# Designing a minibinder against an anaphase-promoting complex subunit 4 protein

The target was the anaphase-promoting complex subunit 4 WD40 domain-containing protein from Platyhelminthes, possibly a single domain of it.

Target sequence: MNLELLEAFHQNYPEAADGYLERIKKDDGSKDAGCATYAITLQFNRVGSLLAIGCNDGRIEIWDHVTRRISKVLVAHAHPVCSLSWSRDSRKLLSASTDNTVSIWNVLSSACEQTFQFPCPVMKVQFNARKPDQLLVCPMRHAPVVISVPSGAPTIIQPEDENDLSIVASYDRRGRYIYTGNSKGKVCIYETKDFQLISSFKSTSAANAALNR

Starting minibinder: GPELLDPTLIVRPIDVPPDPDVLRLQAVGRNTWRDPGFVYGATDRKVFTVRRDDPERFLRDLSRFAREALQEPLTDDERERIRRFLEELFRRRR

All structures and binding effects described here were computed, not observed in experiments.

## The strand edges

Step 1 was D44S, in binder strand 3, where the aspartate packed against target Q114 and hydrogen-bonded to it. The modelled interface improved, and the variant became the reference, the design on which later mutations were built and judged. Serine kept the hydrogen bond without the packing, and binder F38 reached target V145. A small, neutral partner may have suited the glutamine better than a charged one.

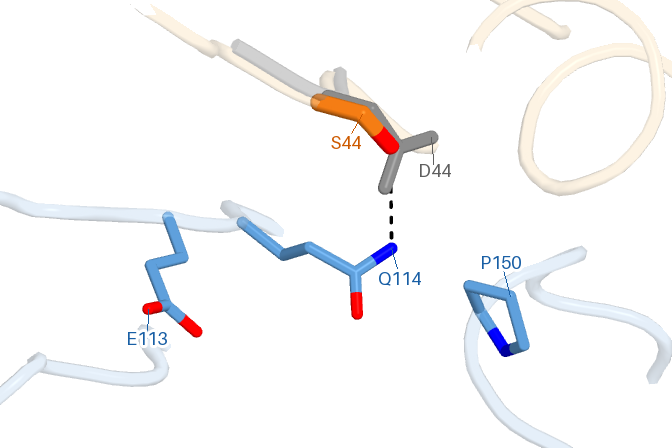
D44S near target E113, Q114 and P150, with the old side chain in gray, the new one in orange and target residues in blue. The close-ups each come from a single predicted structure, whose polar contacts are dashed; a bond that most other predictions lack is treated as absent in the text.

Step 2 made V11H in binder strand 1. The valine paired its backbone with target E4 and L6 and rested against L5. Predicted affinity was lower, so valine stayed. Histidine held no steady contact, and the binder shifted, bringing its R24 and L25 to target A8 and E7. Valine's nonpolar, strand-favoring side chain had probably helped hold the pairing in place.

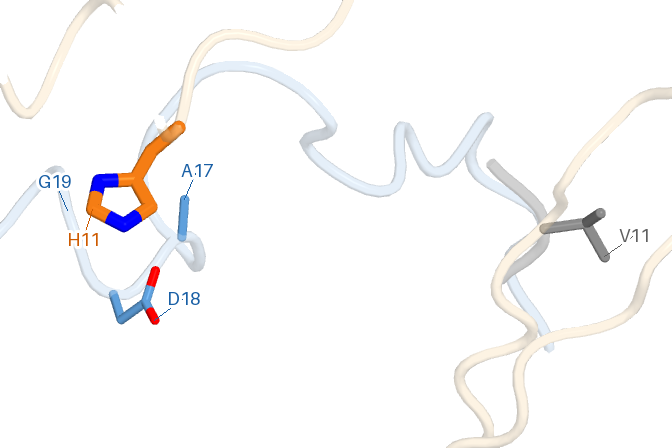
V11H with target A17, D18 and G19, the two designs superimposed.

Step 3 introduced G41L where the binder backbone hydrogen-bonded to target Q117. The variant was far less likely to bind, by the model, and was discarded. It could not be placed reliably on the target, leaving no contacts to interpret. Perhaps the site lacked room for leucine or needed glycine's backbone freedom.

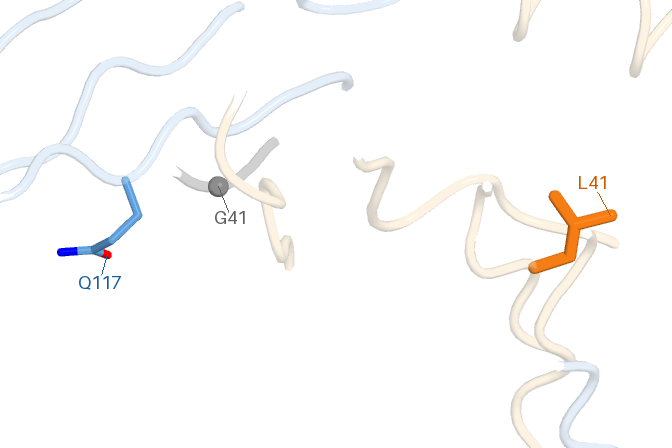
G41L beside target Q117, the two designs superimposed.

## The surface around target P154

In step 4, Y40F removed the hydroxyl from a binder tyrosine that lay against target F116, F118, I147 and P154 and hydrogen-bonded to the G152 backbone. Predicted affinity was about the same, and tyrosine was retained. Phenylalanine lost the hydrogen bond and traded target F116 and I147 for V145 and I156. This greasy patch apparently accepted a ring in more than one arrangement.

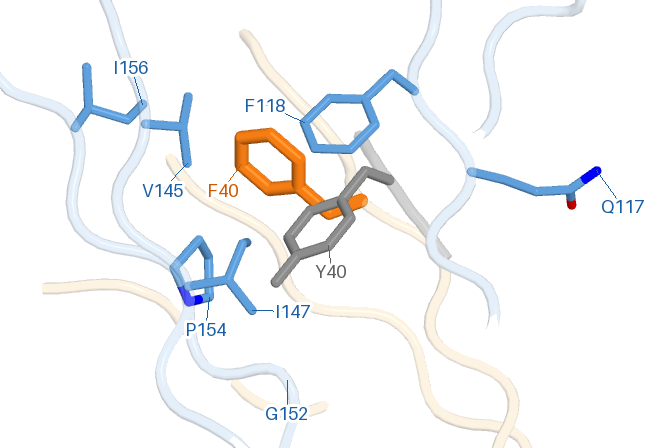
Y40F among target F118, V145, I147, G152, P154 and I156.

Step 5 was W33T, in binder strand 2. The tryptophan covered target S151 through P154 and hydrogen-bonded to the backbone of G152. The modelled interface deteriorated, and the mutation was dropped. Threonine found no lasting contact, and binder Y40 came away from target F118 and I147. The broad indole ring had probably both covered the target and supported nearby packing.

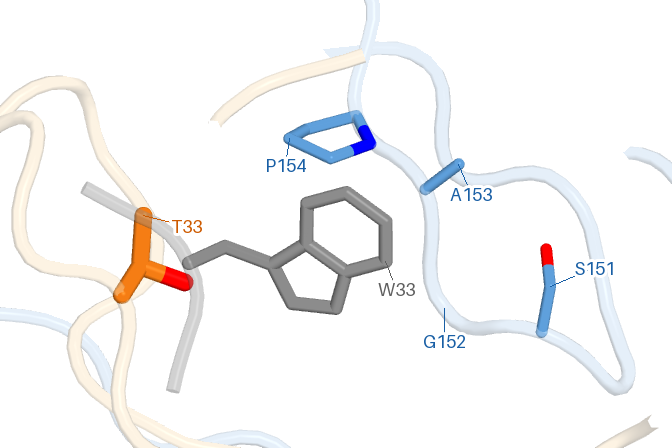
W33T opposite target S151, G152, A153 and P154.

## The target's N-terminal segment

Step 6 placed L9H in binder strand 1, where leucine contacted target M1 and L3 and paired its backbone with N2 and E4. By the model, binding became less likely, so the reference stood. Histidine only grazed target L5, and the binder moved, with its residues 24 to 26 meeting target L6 to A8. As at position 11, a polar ring seemed a poor match for nonpolar neighbors.

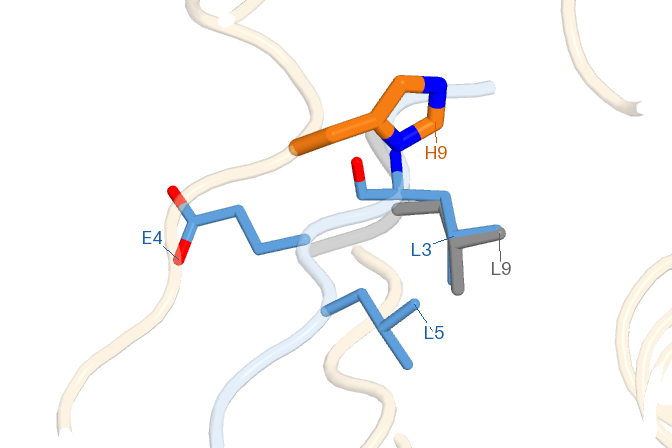
L9H with target L3, E4 and L5, the two designs superimposed.

Step 7 tested E72V in a binder loop. The glutamate touched target M1 and hydrogen-bonded to its backbone. Predicted affinity hardly moved, and the mutation was not adopted. Valine merely brushed M1, which also lost binder A66 and E78, while binder Q71 met target S151. These contacts at the tip of the target chain seemed dispensable.

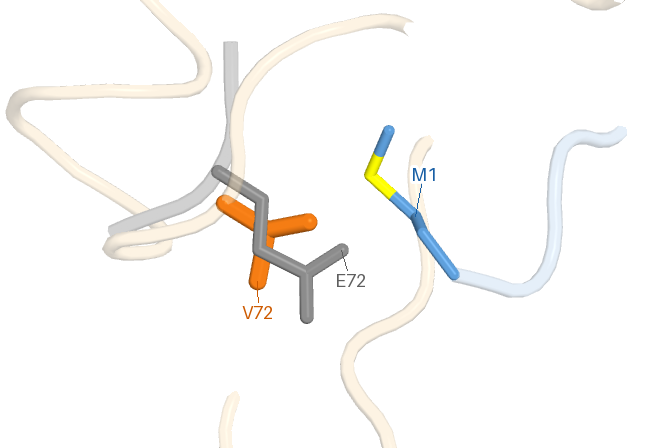
E72V next to target M1.

Step 8 combined R24N+F85V. Binder R24 had no steady target contact, while F85, in helix 2, lay across target L5, L6 and E7. The pair was about as likely to bind as the reference, by the model, and was set aside. N24 remained unengaged, and V85 still reached target L5 and E7. A smaller nonpolar side chain appeared adequate there.

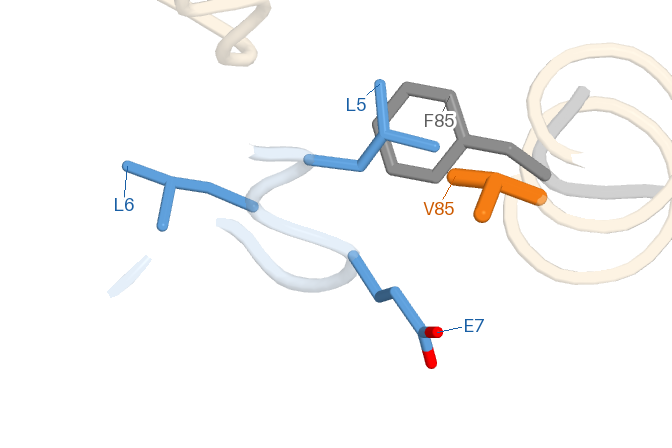
F85V against target L5, L6 and E7.

## Side chains along the binder's strands

Step 9 made W33S, again replacing the binder tryptophan that spanned target S151 to P154. Predicted affinity was lower, and tryptophan stayed. Serine made no stable contact, and binder Y40 left target F116 and I147 while engaging Q117. As with threonine, the side chain was probably too short to stand in for the indole.

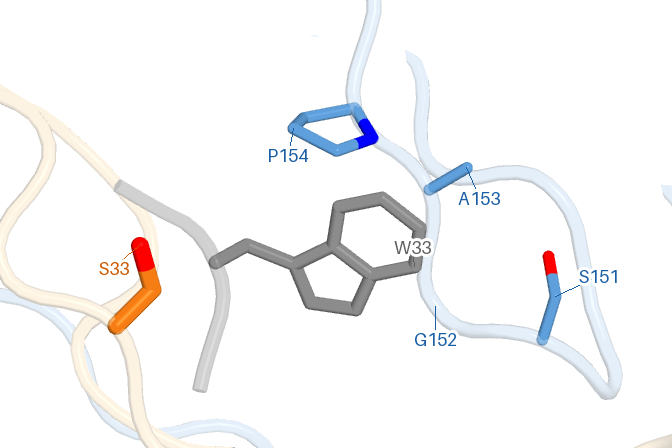
W33S facing target S151, G152, A153 and P154.

Step 10 joined L9F+R45L. Binder L9 sat against target M1 and L3, and R45 paired its backbone with target E113 and hydrogen-bonded to T115. The modelled interface was essentially as good as before, and neither mutation was kept. F9 preserved leucine's packing and pairing, suggesting that nonpolar character mattered more than exact shape. L45 kept the backbone bond but lost the link to T115.

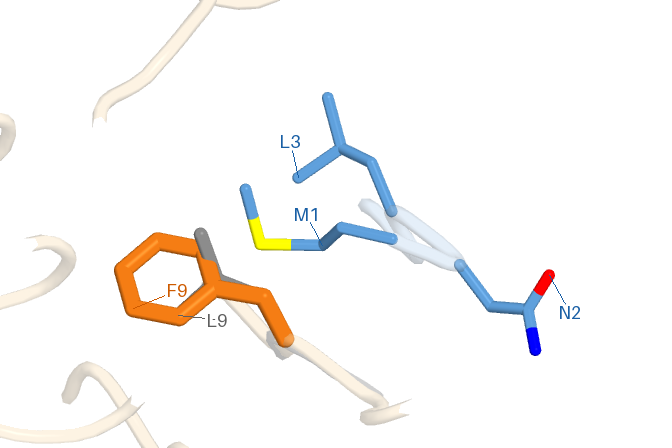
L9F beside target M1, N2 and L3.

Step 11 brought F38Y+S63N. Binder F38 contacted target F118, P119, H142 and V145, whereas S63, in helix 1, had no steady partner. Predicted affinity was higher, and this variant became the reference. Y38 touched only target P119 and H142, and N63 stayed off the target. Binder N31 gained a hydrogen bond to the target S151 backbone, and Y40 moved from target F116 and I147 toward P119. These rearrangements did not clearly explain the gain, and neither mutation could be credited alone.

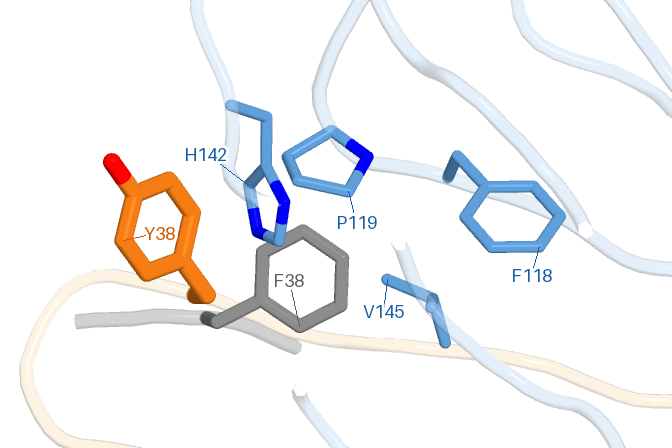
F38Y near target F118, P119, H142 and V145.

Step 12 was L9M+Y40R. Binder L9 still lay on target M1 and L3, while Y40 now contacted target F118, P119, H142, P154 and I156 and hydrogen-bonded to H142. The model rated the pair less likely to bind, and it was discarded. M9 reproduced leucine's contacts. R40 paired its backbone with target Q117 and touched Q117 and P119, abandoning the rest of the patch. Exchanging a ring for a charge on this nonpolar surface was the likelier cause, though it was not tested alone.

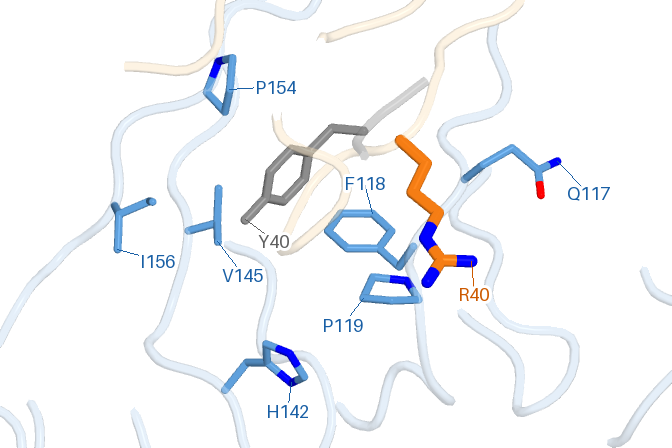
Y40R with target Q117, F118, P119, H142, P154 and I156.

## Helix 2 and the margins of the interface

Step 13 paired D15M+R92K. Binder D15 only skimmed target F9, and R92 lay against target E7 in a salt bridge. Predicted affinity stayed level, leaving the reference in place. M15 had no steady contact, while K92 kept the salt bridge without the packing. Either positive side chain seemed able to serve the glutamate.

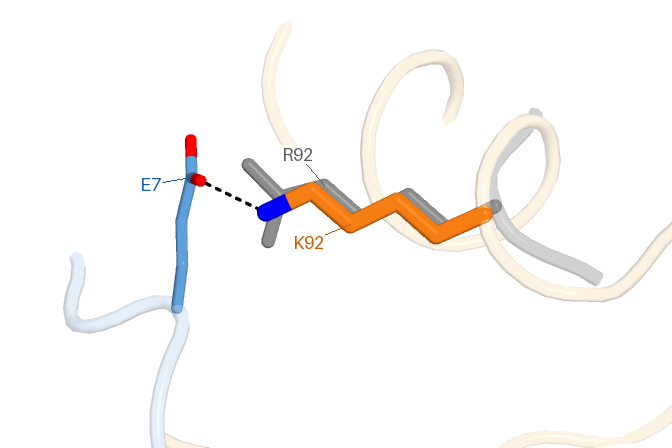
R92K beside target E7.

Step 14 applied V39T+R81Y. Binder V39 lightly touched target Q117 to P119, and R81 packed against target L3 and hydrogen-bonded to its backbone. The modelled interface neither improved nor deteriorated appreciably, so the pair was not carried forward. T39 was as peripheral as valine, and Y81 exchanged target L3 for L5. The new ring packing may have offset the lost hydrogen bond.

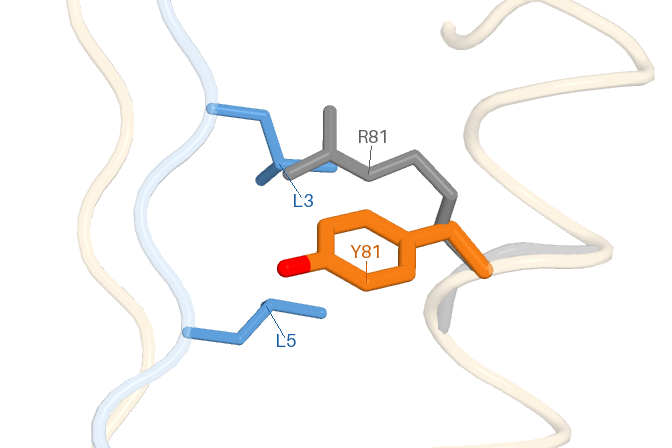
R81Y near target L3 and L5.

Step 15 made D6E+R45K. Binder D6 grazed target M1 and N2, and R45 bonded to target E113 and T115. Despite the conserved charges, predicted affinity was lower, and both mutations were dropped. E6 settled against target M1 and N2, while K45 kept only the backbone bond to E113. The link to T115 had also vanished in step 10 without a net penalty, so the contacts did not explain this result well.

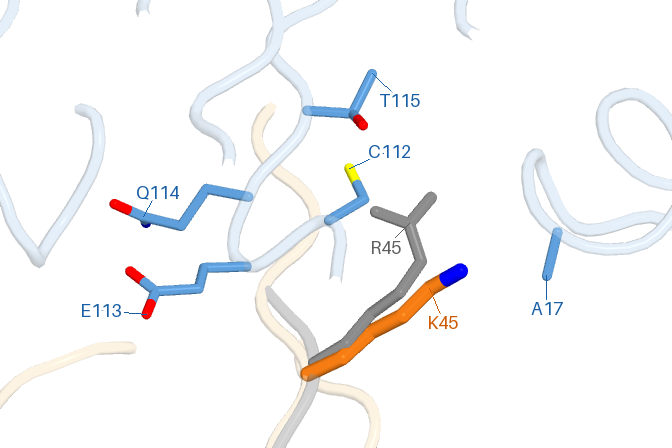
R45K with target C112, E113, Q114 and T115.

## Binder strand 2 and its surroundings

Step 16 combined W33H+L89N. Binder W33 covered target G152, A153 and P154, and L89, in helix 2, rested on target E7. The modelled interface deteriorated, and the reference was retained. H33 reached only P154, N89 lost steady contact, and binder N31 gave up its bond to target S151. Reduced coverage at position 33 fitted the threonine and serine results, although L89N may also have contributed.

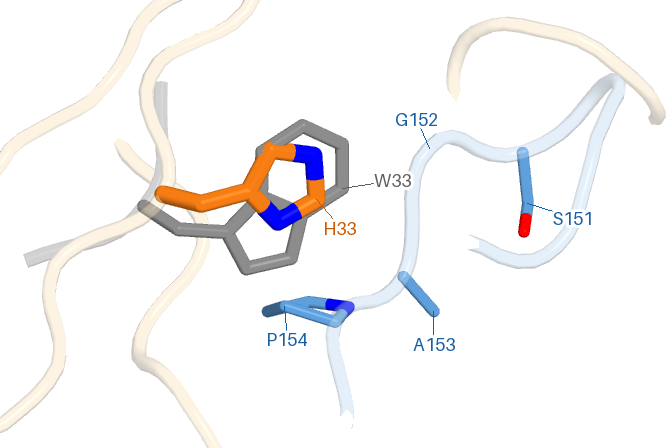
W33H opposite target S151, G152, A153 and P154.

Step 17 was D35T, at a binder aspartate that made only glancing contact with target I156. The variant was more likely to bind, by the model, and became the reference. Threonine packed against target P154 and I156. Binder W33 gained a hydrogen bond to the target S151 backbone, Y38 regained target F118, and Y40 returned to target F116, leaving P119 and H142. An uncharged, strand-favoring residue with a methyl group probably suited this nonpolar surface better than a carboxylate.

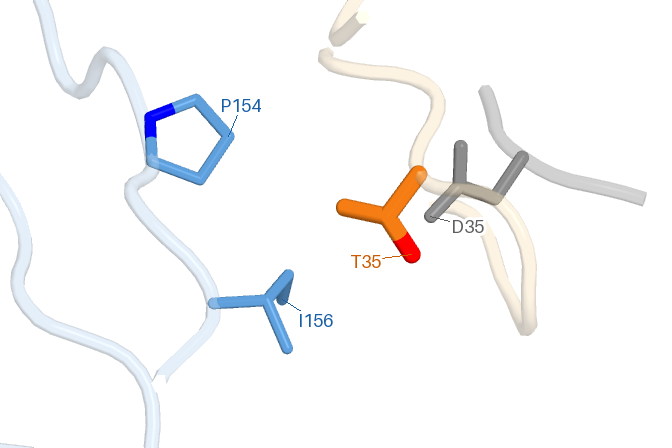
D35T against target P154 and I156.

## What this target wants from a binder

The best design carried D35T+F38Y+D44S+S63N. Its predicted affinity was far higher than that of the start, and its interface was modelled with confidence.

Final sequence: GPELLDPTLIVRPIDVPPDPDVLRLQAVGRNTWRTPGYVYGATSRKVFTVRRDDPERFLRDLNRFAREALQEPLTDDERERIRRFLEELFRRRR

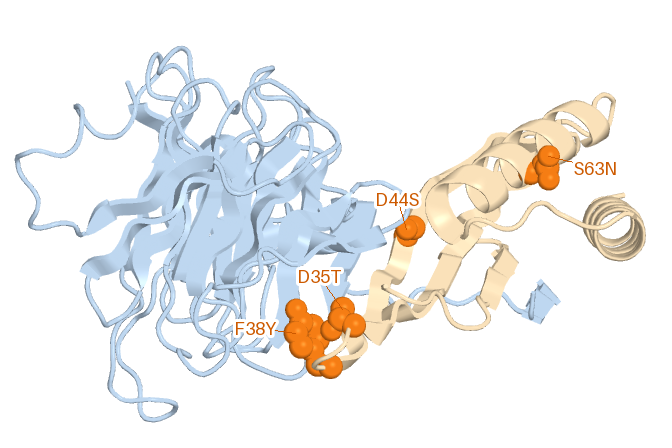
The final complex, with the target in pale blue, the binder in pale orange and the side chains that differ from the start as orange spheres.

The predictions favored a binder that paired with two strand edges, target N2 to L6 and E113 to Q117. Along the first, they favored nonpolar side chains at binder positions 9 and 11, with leucine or phenylalanine at 9 and valine at 11. Along the second, they favored glycine at 41 and a small, neutral hydrogen-bonding residue at 44.

On the surface running from target F116 and F118 to P154 and I156, the predictions favored tryptophan at binder position 33, threonine at 35 and tyrosine or phenylalanine at 40. Tyrosine at 38 was favored together with N63. Binder positions 72, 81, 85 and 92 appeared more forgiving, although only positive residues were tried at 92, opposite target E7.

The changes to avoid, by the model, were leucine at binder position 41 above all, histidine at 9 or 11, smaller side chains at 33 and, less certainly, arginine at 40.